# Tuning a minibinder against a DUF4440 protein

A histidine at the junction of a loop and a strand is the landmark of this site on a DUF4440 domain-containing protein from Bacteroidota. The binder facing it has 78 residues.

Target: MNNKEKVITALVSFCNNIEKWFTGEGEQDMLYQEIVSGFSPDFKMITGDGDAVSFYMFSEWLPTVYGKFPSRLVILEDIEVQYSGKHGLATYTEIQTTEEETTRRASSAIFLLTEEKALWFHLIESWI

Starting binder: MKTIEEIAKENGITAKVKTEVDDDDDDDEVEIEIEFTADEGVDVAAAIQNTLKQAFAAGLFNLGALLKLTTRIYRKSR

Predicted starting complex, target first:
Amino acid sequence: MNNKEKVITALVSFCNNIEKWFTGEGEQDMLYQEIVSGFSPDFKMITGDGDAVSFYMFSEWLPTVYGKFPSRLVILEDIEVQYSGKHGLATYTEIQTTEEETTRRASSAIFLLTEEKALWFHLIESWI
Amino acid sequence: MKTIEEIAKENGITAKVKTEVDDDDDDDEVEIEIEFTADEGVDVAAAIQNTLKQAFAAGLFNLGALLKLTTRIYRKSR
Repeated sequence: MNNKEKVITALVSFCNNIEKWFTGEGEQDMLYQEIVSGFSPDFKMITGDGDAVSFYMFSEWLPTVYGKFPSRLVILEDIEVQYSGKHGLATYTEIQTTEEETTRRASSAIFLLTEEKALWFHLIESWI
Repeated sequence: MKTIEEIAKENGITAKVKTEVDDDDDDDEVEIEIEFTADEGVDVAAAIQNTLKQAFAAGLFNLGALLKLTTRIYRKSR
């Protein structure tokens, strides 16, 4: 798998898995491990509101929202990928919908490229 | 070669960048901290994406060492 494919796989896999997580689909413990195994322990995220979220905070937040949004969809659009030997960049639009609302955010995600896969390393979100 | 600050300015936002190289051993580690500042009304979403895409294309993240990135975004008037 080349470096571009690693980035795309990590991005799409997380999108699918976080959607399953929100809706409560699948076996919770196995899905949790699949999600967190995609992340560097040094992962950091900046939300659209400017809050910093560490990997620890993200990993602790996940159990609080399993199955809490049974109609939520997570859709990625306008995906662009660049890579080097050690890092990948994905820029995209993330759309989350429920029956009641739609949110949109512009995202910039940086990945660490390993021999096997891309690990989420940094994510910056901006509300649209 | 353009800096991240120059690229950000071309995209309509201000970036302040701190870069540190950890030289404790044979493997250089690079830590980058970026503070983005945008005036009220600026389309921050597009500006940040374009800045990072252009910086990446310019090789500013093509280091042989581990990259640690921390960003902050300020949207209010100064």

That histidine, target H87, initially meets binder F56, F61 and L67. Binder helix 2 lays Q49, K53 and F56 across the target's strands, while binder strand 3 runs past target H122. Every structure and effect described here comes from computational prediction, with nothing measured. Each trial mutates the best binder so far, called the reference.

## Trial 1: L63→S, R75→H

Versus the reference, L63→S with R75→H is predicted to bind better, and both carry forward. Loop residue L63 only grazes target K86 and H87, while serine makes no lasting contact, nor does either residue at 75. Binder N62 gains hydrogen bonds to target S84, so the benefit may be indirect. Neither mutation can be credited alone.

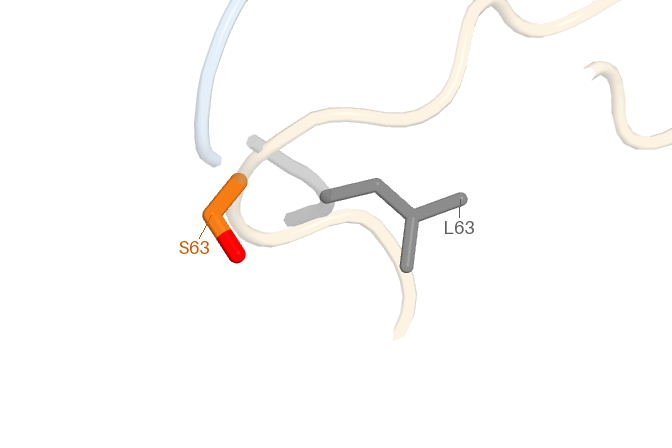
L63→S, with the old side chain gray and the new one orange; target residues, otherwise blue, are too distant to appear. The close-ups each come from a single predicted structure, whose polar contacts are dashed; the description keeps to bonds found in a majority of the models.

## Trial 2: L52→M, F61→Q, L66→N

With L52→M, F61→Q and L66→N, the modelled binder binds far more weakly than the reference. Helix position 52 trades target L89 for S108 and I124, Q61 settles against target S84 and H87, and N66 loosens from target K86. The whole binder shifts, obscuring which mutation is responsible.

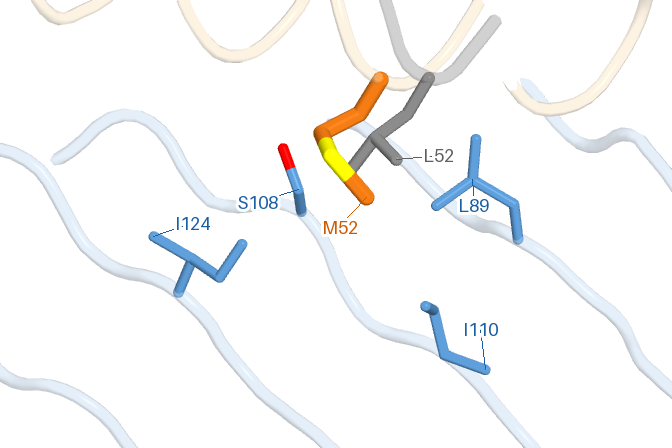
L52→M with target L89, S108, I110 and I124.

## Trial 3: F61→Q

Let's take F61→Q alone: it hurts predicted binding. The loop phenylalanine only brushes the target, whereas Q61 makes a backbone hydrogen bond to target S84. However, binder F56 loses target S84, H87 and G88, suggesting that F61 helps seat this neighbouring aromatic ring.

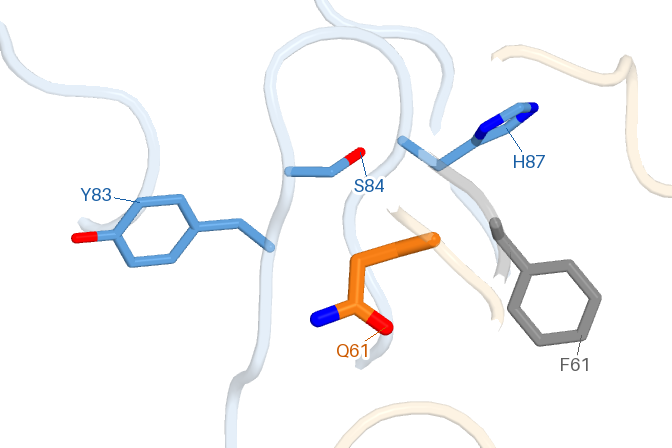
F61→Q with target Y83, S84 and H87.

## Trial 4: N62→G

So, N62→G versus the reference: they are predicted to bind about the same, and the reference stays. Glycine gives up the loop's hydrogen bonds to target S84 and G85. New backbone bonds, from binder F61 to target H87 and binder L69 to target H122, may compensate.

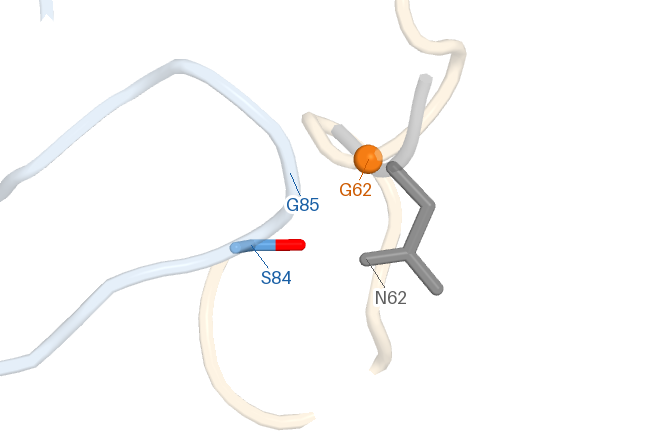
N62→G with target S84 and G85.

## Trial 5: E29→D, A45→V, N62→I

Within the binder, E29→D, A45→V and N62→I sharply decrease predicted affinity. In the reference, E29 forms a salt bridge with target K86, A45 skims target A106 and S126, and N62 bonds to target S84 and G85. The variant cannot be placed reliably, so lost polar bonds or crowding by valine are only possibilities.

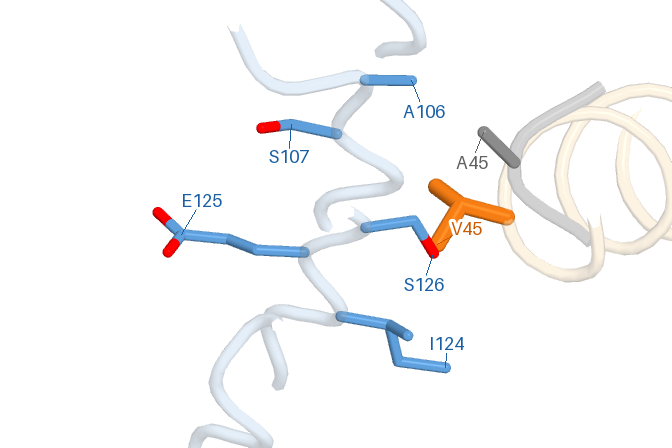
A45→V, overlaid on the reference pose, near target A106, I124 and S126.

## Trial 6: M1→P, N62→G, I73→V

Against the reference, M1→P, N62→G and I73→V give about equal predicted binding and are not kept. Positions 1 and 73 have no stable target contact before or after. G62 bonds backbone to backbone with target G85, which needs no side chain and may explain why glycine is tolerated.

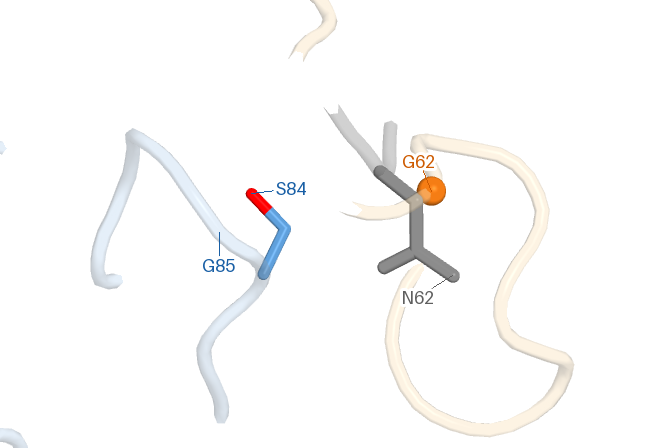
N62→G beside target S84 and G85.

## Trial 7: A45→L, Q49→V, S63→N

Carrying A45→L, Q49→V and S63→N, this binder is expected to bind much more weakly. Q49 rests on target T91 and A106 and hydrogen-bonds to the backbone of target Y92 and S107. Valine's side chain cannot make those bonds and meets target S108 and I124 instead. L45 reaches target I124 and S126, while N63 stays unengaged. Binder K53 also loses its bond to target Q82, so the greasier helix may sit less well.

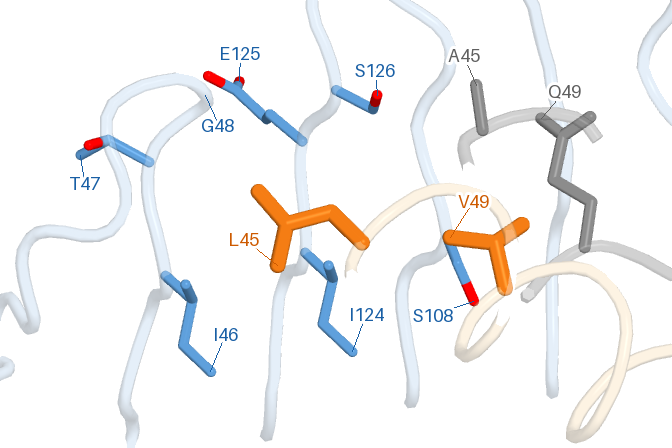
Q49→V and A45→L near target S108, I124 and S126.

## Trial 8: K53→S, F56→S

Now for K53→S with F56→S: the pair badly hurts modelled binding. In the reference helix, K53 pairs with the negative charge of target E80, and F56 nestles among target Q82, Y83, H87 and L89. Serine supplies neither charge nor a broad surface, a plausible cause, although the variant's position is too uncertain to inspect.

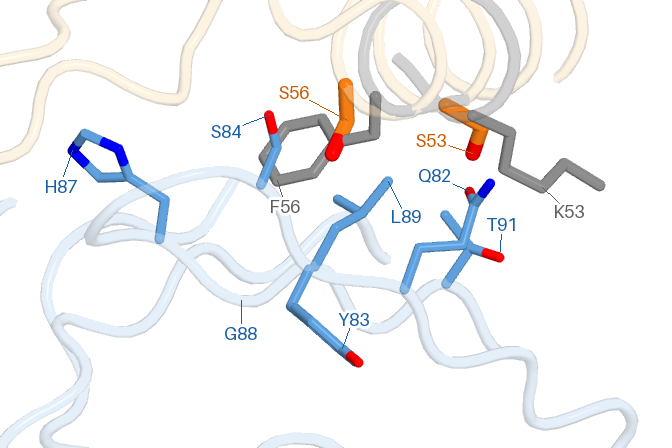
K53→S and F56→S, overlaid on the reference pose, near target Q82, H87, L89 and T91.

## Trial 9: Q49→Y, K53→R

The Q49→Y, K53→R variant versus the reference: it is predicted to bind far more weakly. No dependable complex emerges. Arginine keeps the charge that suits target E80, while tyrosine replaces the amide that bonds to the target backbone. Either larger side chain might fit poorly.

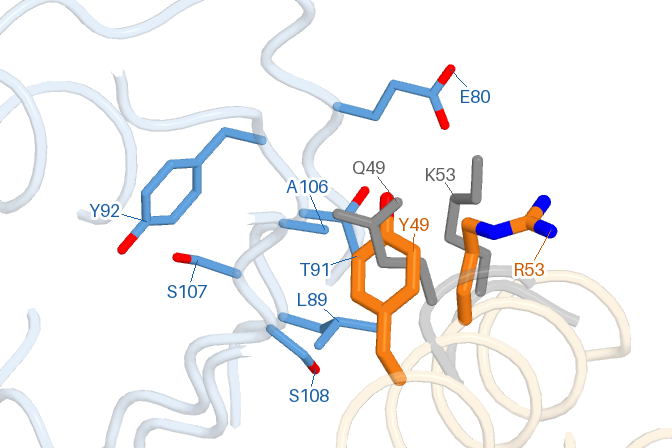
Q49→Y and K53→R near target E80, T91, Y92 and S107.

## Trial 10: L66→Q, L67→H

In binder strand 3, L66→Q and L67→H greatly reduce computed affinity. L66 leans on target K86, which glutamine scarcely reaches. L67 covers target H87 and I110 and makes backbone bonds to H87 and H122, whereas histidine merely grazes H87. Polar replacements may unseat this stretch of strand.

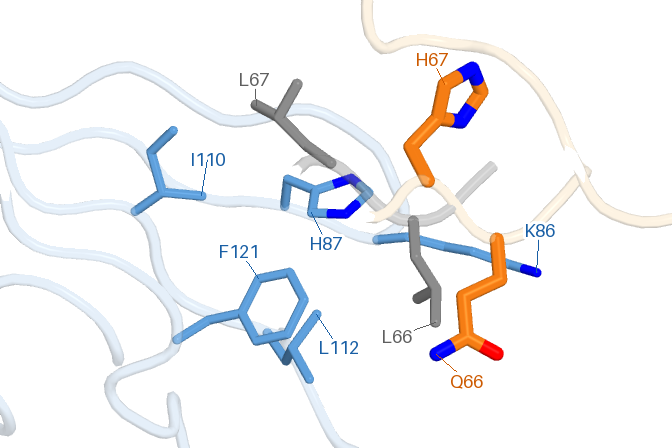
L66→Q and L67→H near target K86, H87, I110 and F121.

## Trial 11: Q49→L, G64→Q

Versus the reference, Q49→L with G64→Q is predicted to bind far worse. Leucine lacks the amide that bonds to target Y92 and S107, and replacing glycine could strain the binder loop near target K86. Without a trustworthy bound structure, neither explanation is established.

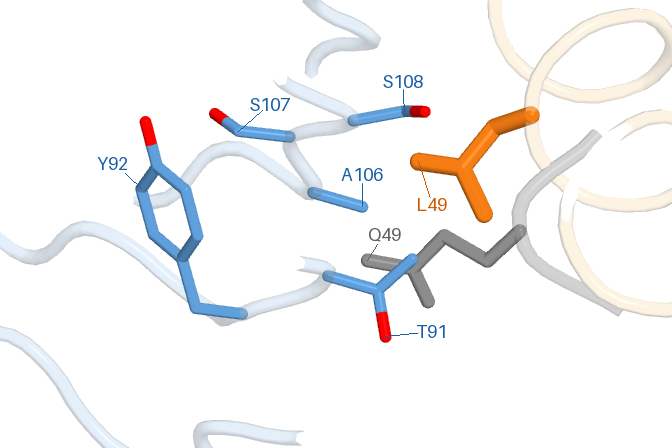
Q49→L near target T91, Y92, A106 and S107.

## Trial 12: L52→M

Evaluated alone, L52→M gives stronger predicted binding and becomes the reference. Leucine contacts target L89, while the longer, flexible methionine reaches target S108 and I124. Binder L67 gains target F121, and binder T70 and T71 gain hydrogen bonds to target K44 and H122, respectively. These apparently outweigh contacts lost at target E80 and S84. This points to the accompanying mutations as the trouble in trial 2.

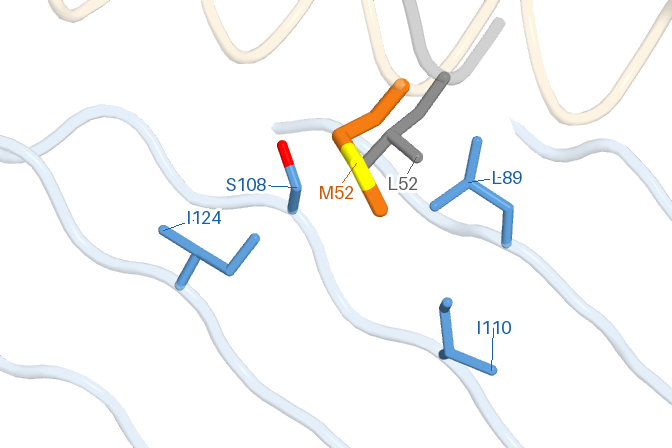
L52→M among target L89, S108, I110 and I124.

## Trial 13: A57→I, N62→G

Consider A57→I with N62→G: predicted binding hardly changes, and neither is kept. Isoleucine fits more closely against target Q82, but binder K53 loses its bond to that residue and its contact with target T91, perhaps cancelling the gain. Position 62 only brushes target H87 either way.

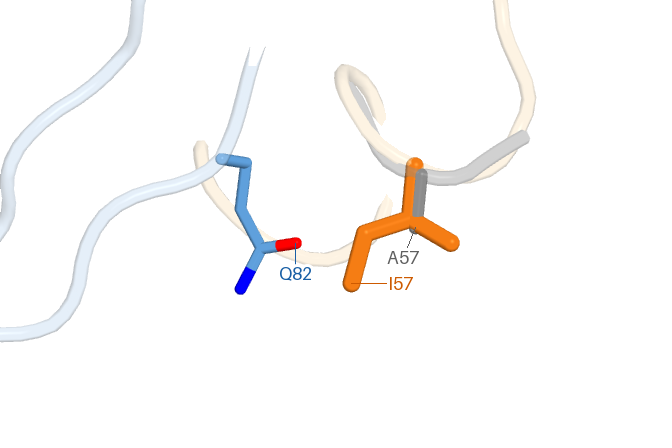
A57→I with target Q82.

## Trial 14: F61→Q

So, F61→Q versus the M52 reference: the variant is modelled to bind much more weakly. Light contact with target H87 gives way to a backbone bond with target S84, but binder T70 and T71 lose their hydrogen bonds, and binder I48 leaves target I124. Again, phenylalanine seems to support contacts elsewhere.

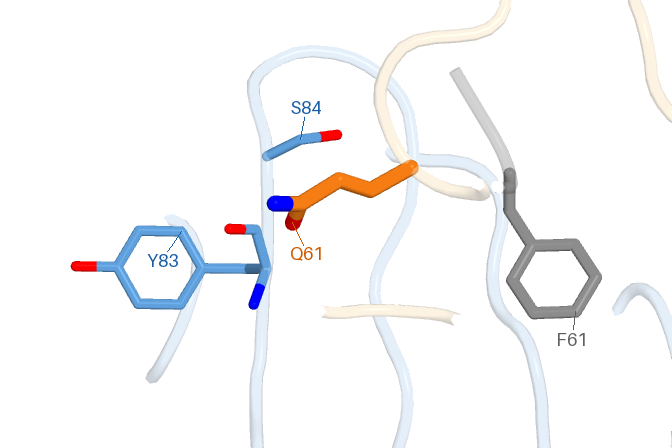
F61→Q with target Y83 and S84.

## Trial 15: K68→F

Within strand 3, K68→F leaves predicted affinity essentially unaltered and is not retained. Lysine skims target F121, while phenylalanine lies against target D42, an acidic partner that probably offers a nonpolar ring little. Elsewhere, contacts are both gained and lost.

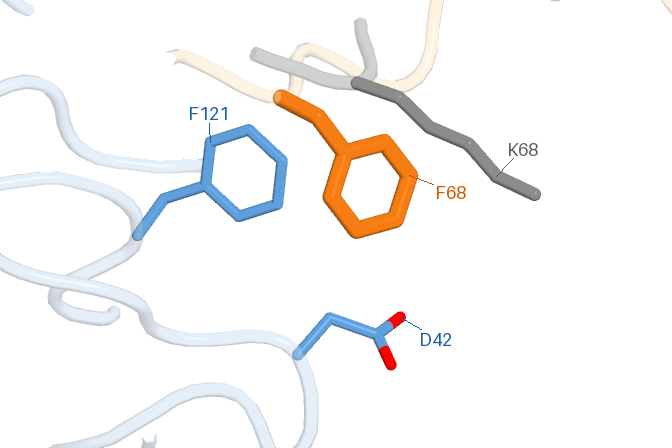
K68→F with target D42 and F121.

## Trial 16: D27→E, L66→N, I73→V

Compared with the reference, D27→E, L66→N and I73→V give better predicted binding, and all are kept. Loop residue 27 remains unengaged, N66 now grazes target K86, and the smaller V73 trades firm contact with target I46 for light touches on I46, G50 and I124. Binder L69 gains a backbone bond to target K44. Strand 3 may settle better, but the contacts single out no mutation.

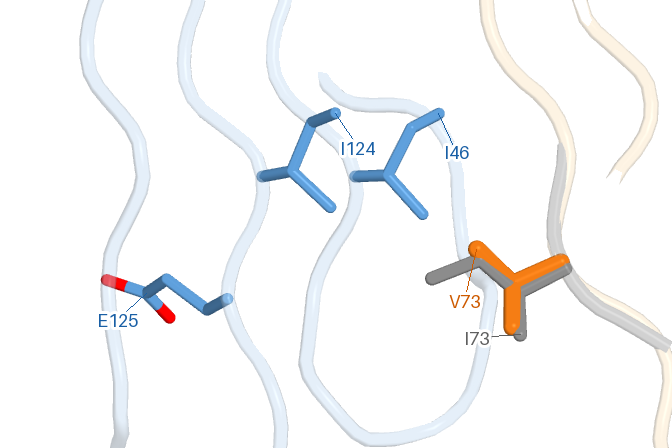
I73→V with target I46, I124 and E125.

## What this target wants

The best design comes from trial 16 and is predicted to bind far better than the start, with a confidently modelled interface. It carries D27→E, L52→M, L63→S, L66→N, I73→V and R75→H.

Final binder: MKTIEEIAKENGITAKVKTEVDDDDDEDEVEIEIEFTADEGVDVAAAIQNTMKQAFAAGLFNSGANLKLTTRVYHKSR

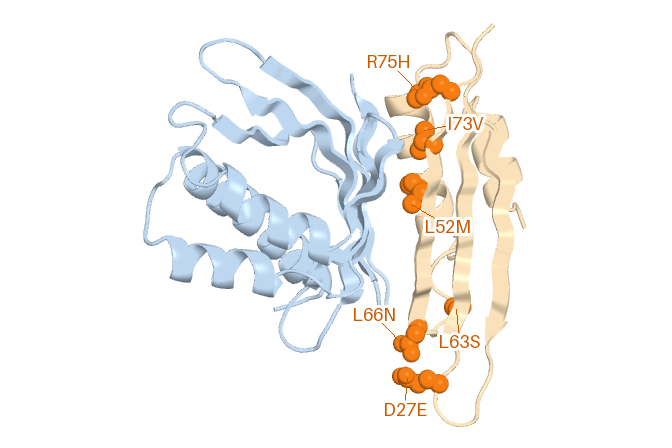
The final complex, with the target pale blue, the binder pale orange and side chains differing from the start as orange spheres.

On binder helix 2, the predictions favor an amide at 49 for the target backbone, methionine at 52 for target S108 and I124, lysine at 53 for target E80, and an aromatic ring at 56 beside target H87. On strand 3, they favor hydrophobic L67, with L69's backbone and threonines 70 and 71 bonding to target K44 and H122. The evidence for 49, 53, 56 and 67 comes from combined mutations, and that for 69 to 71 from contacts alone.

In the binder loop, the predictions favor keeping F61 despite its light contact, while position 62 tolerates glycine. They argue against glutamine at 61, replacing the amide at 49, shrinking 53 and 56 together, or making both 66 and 67 polar.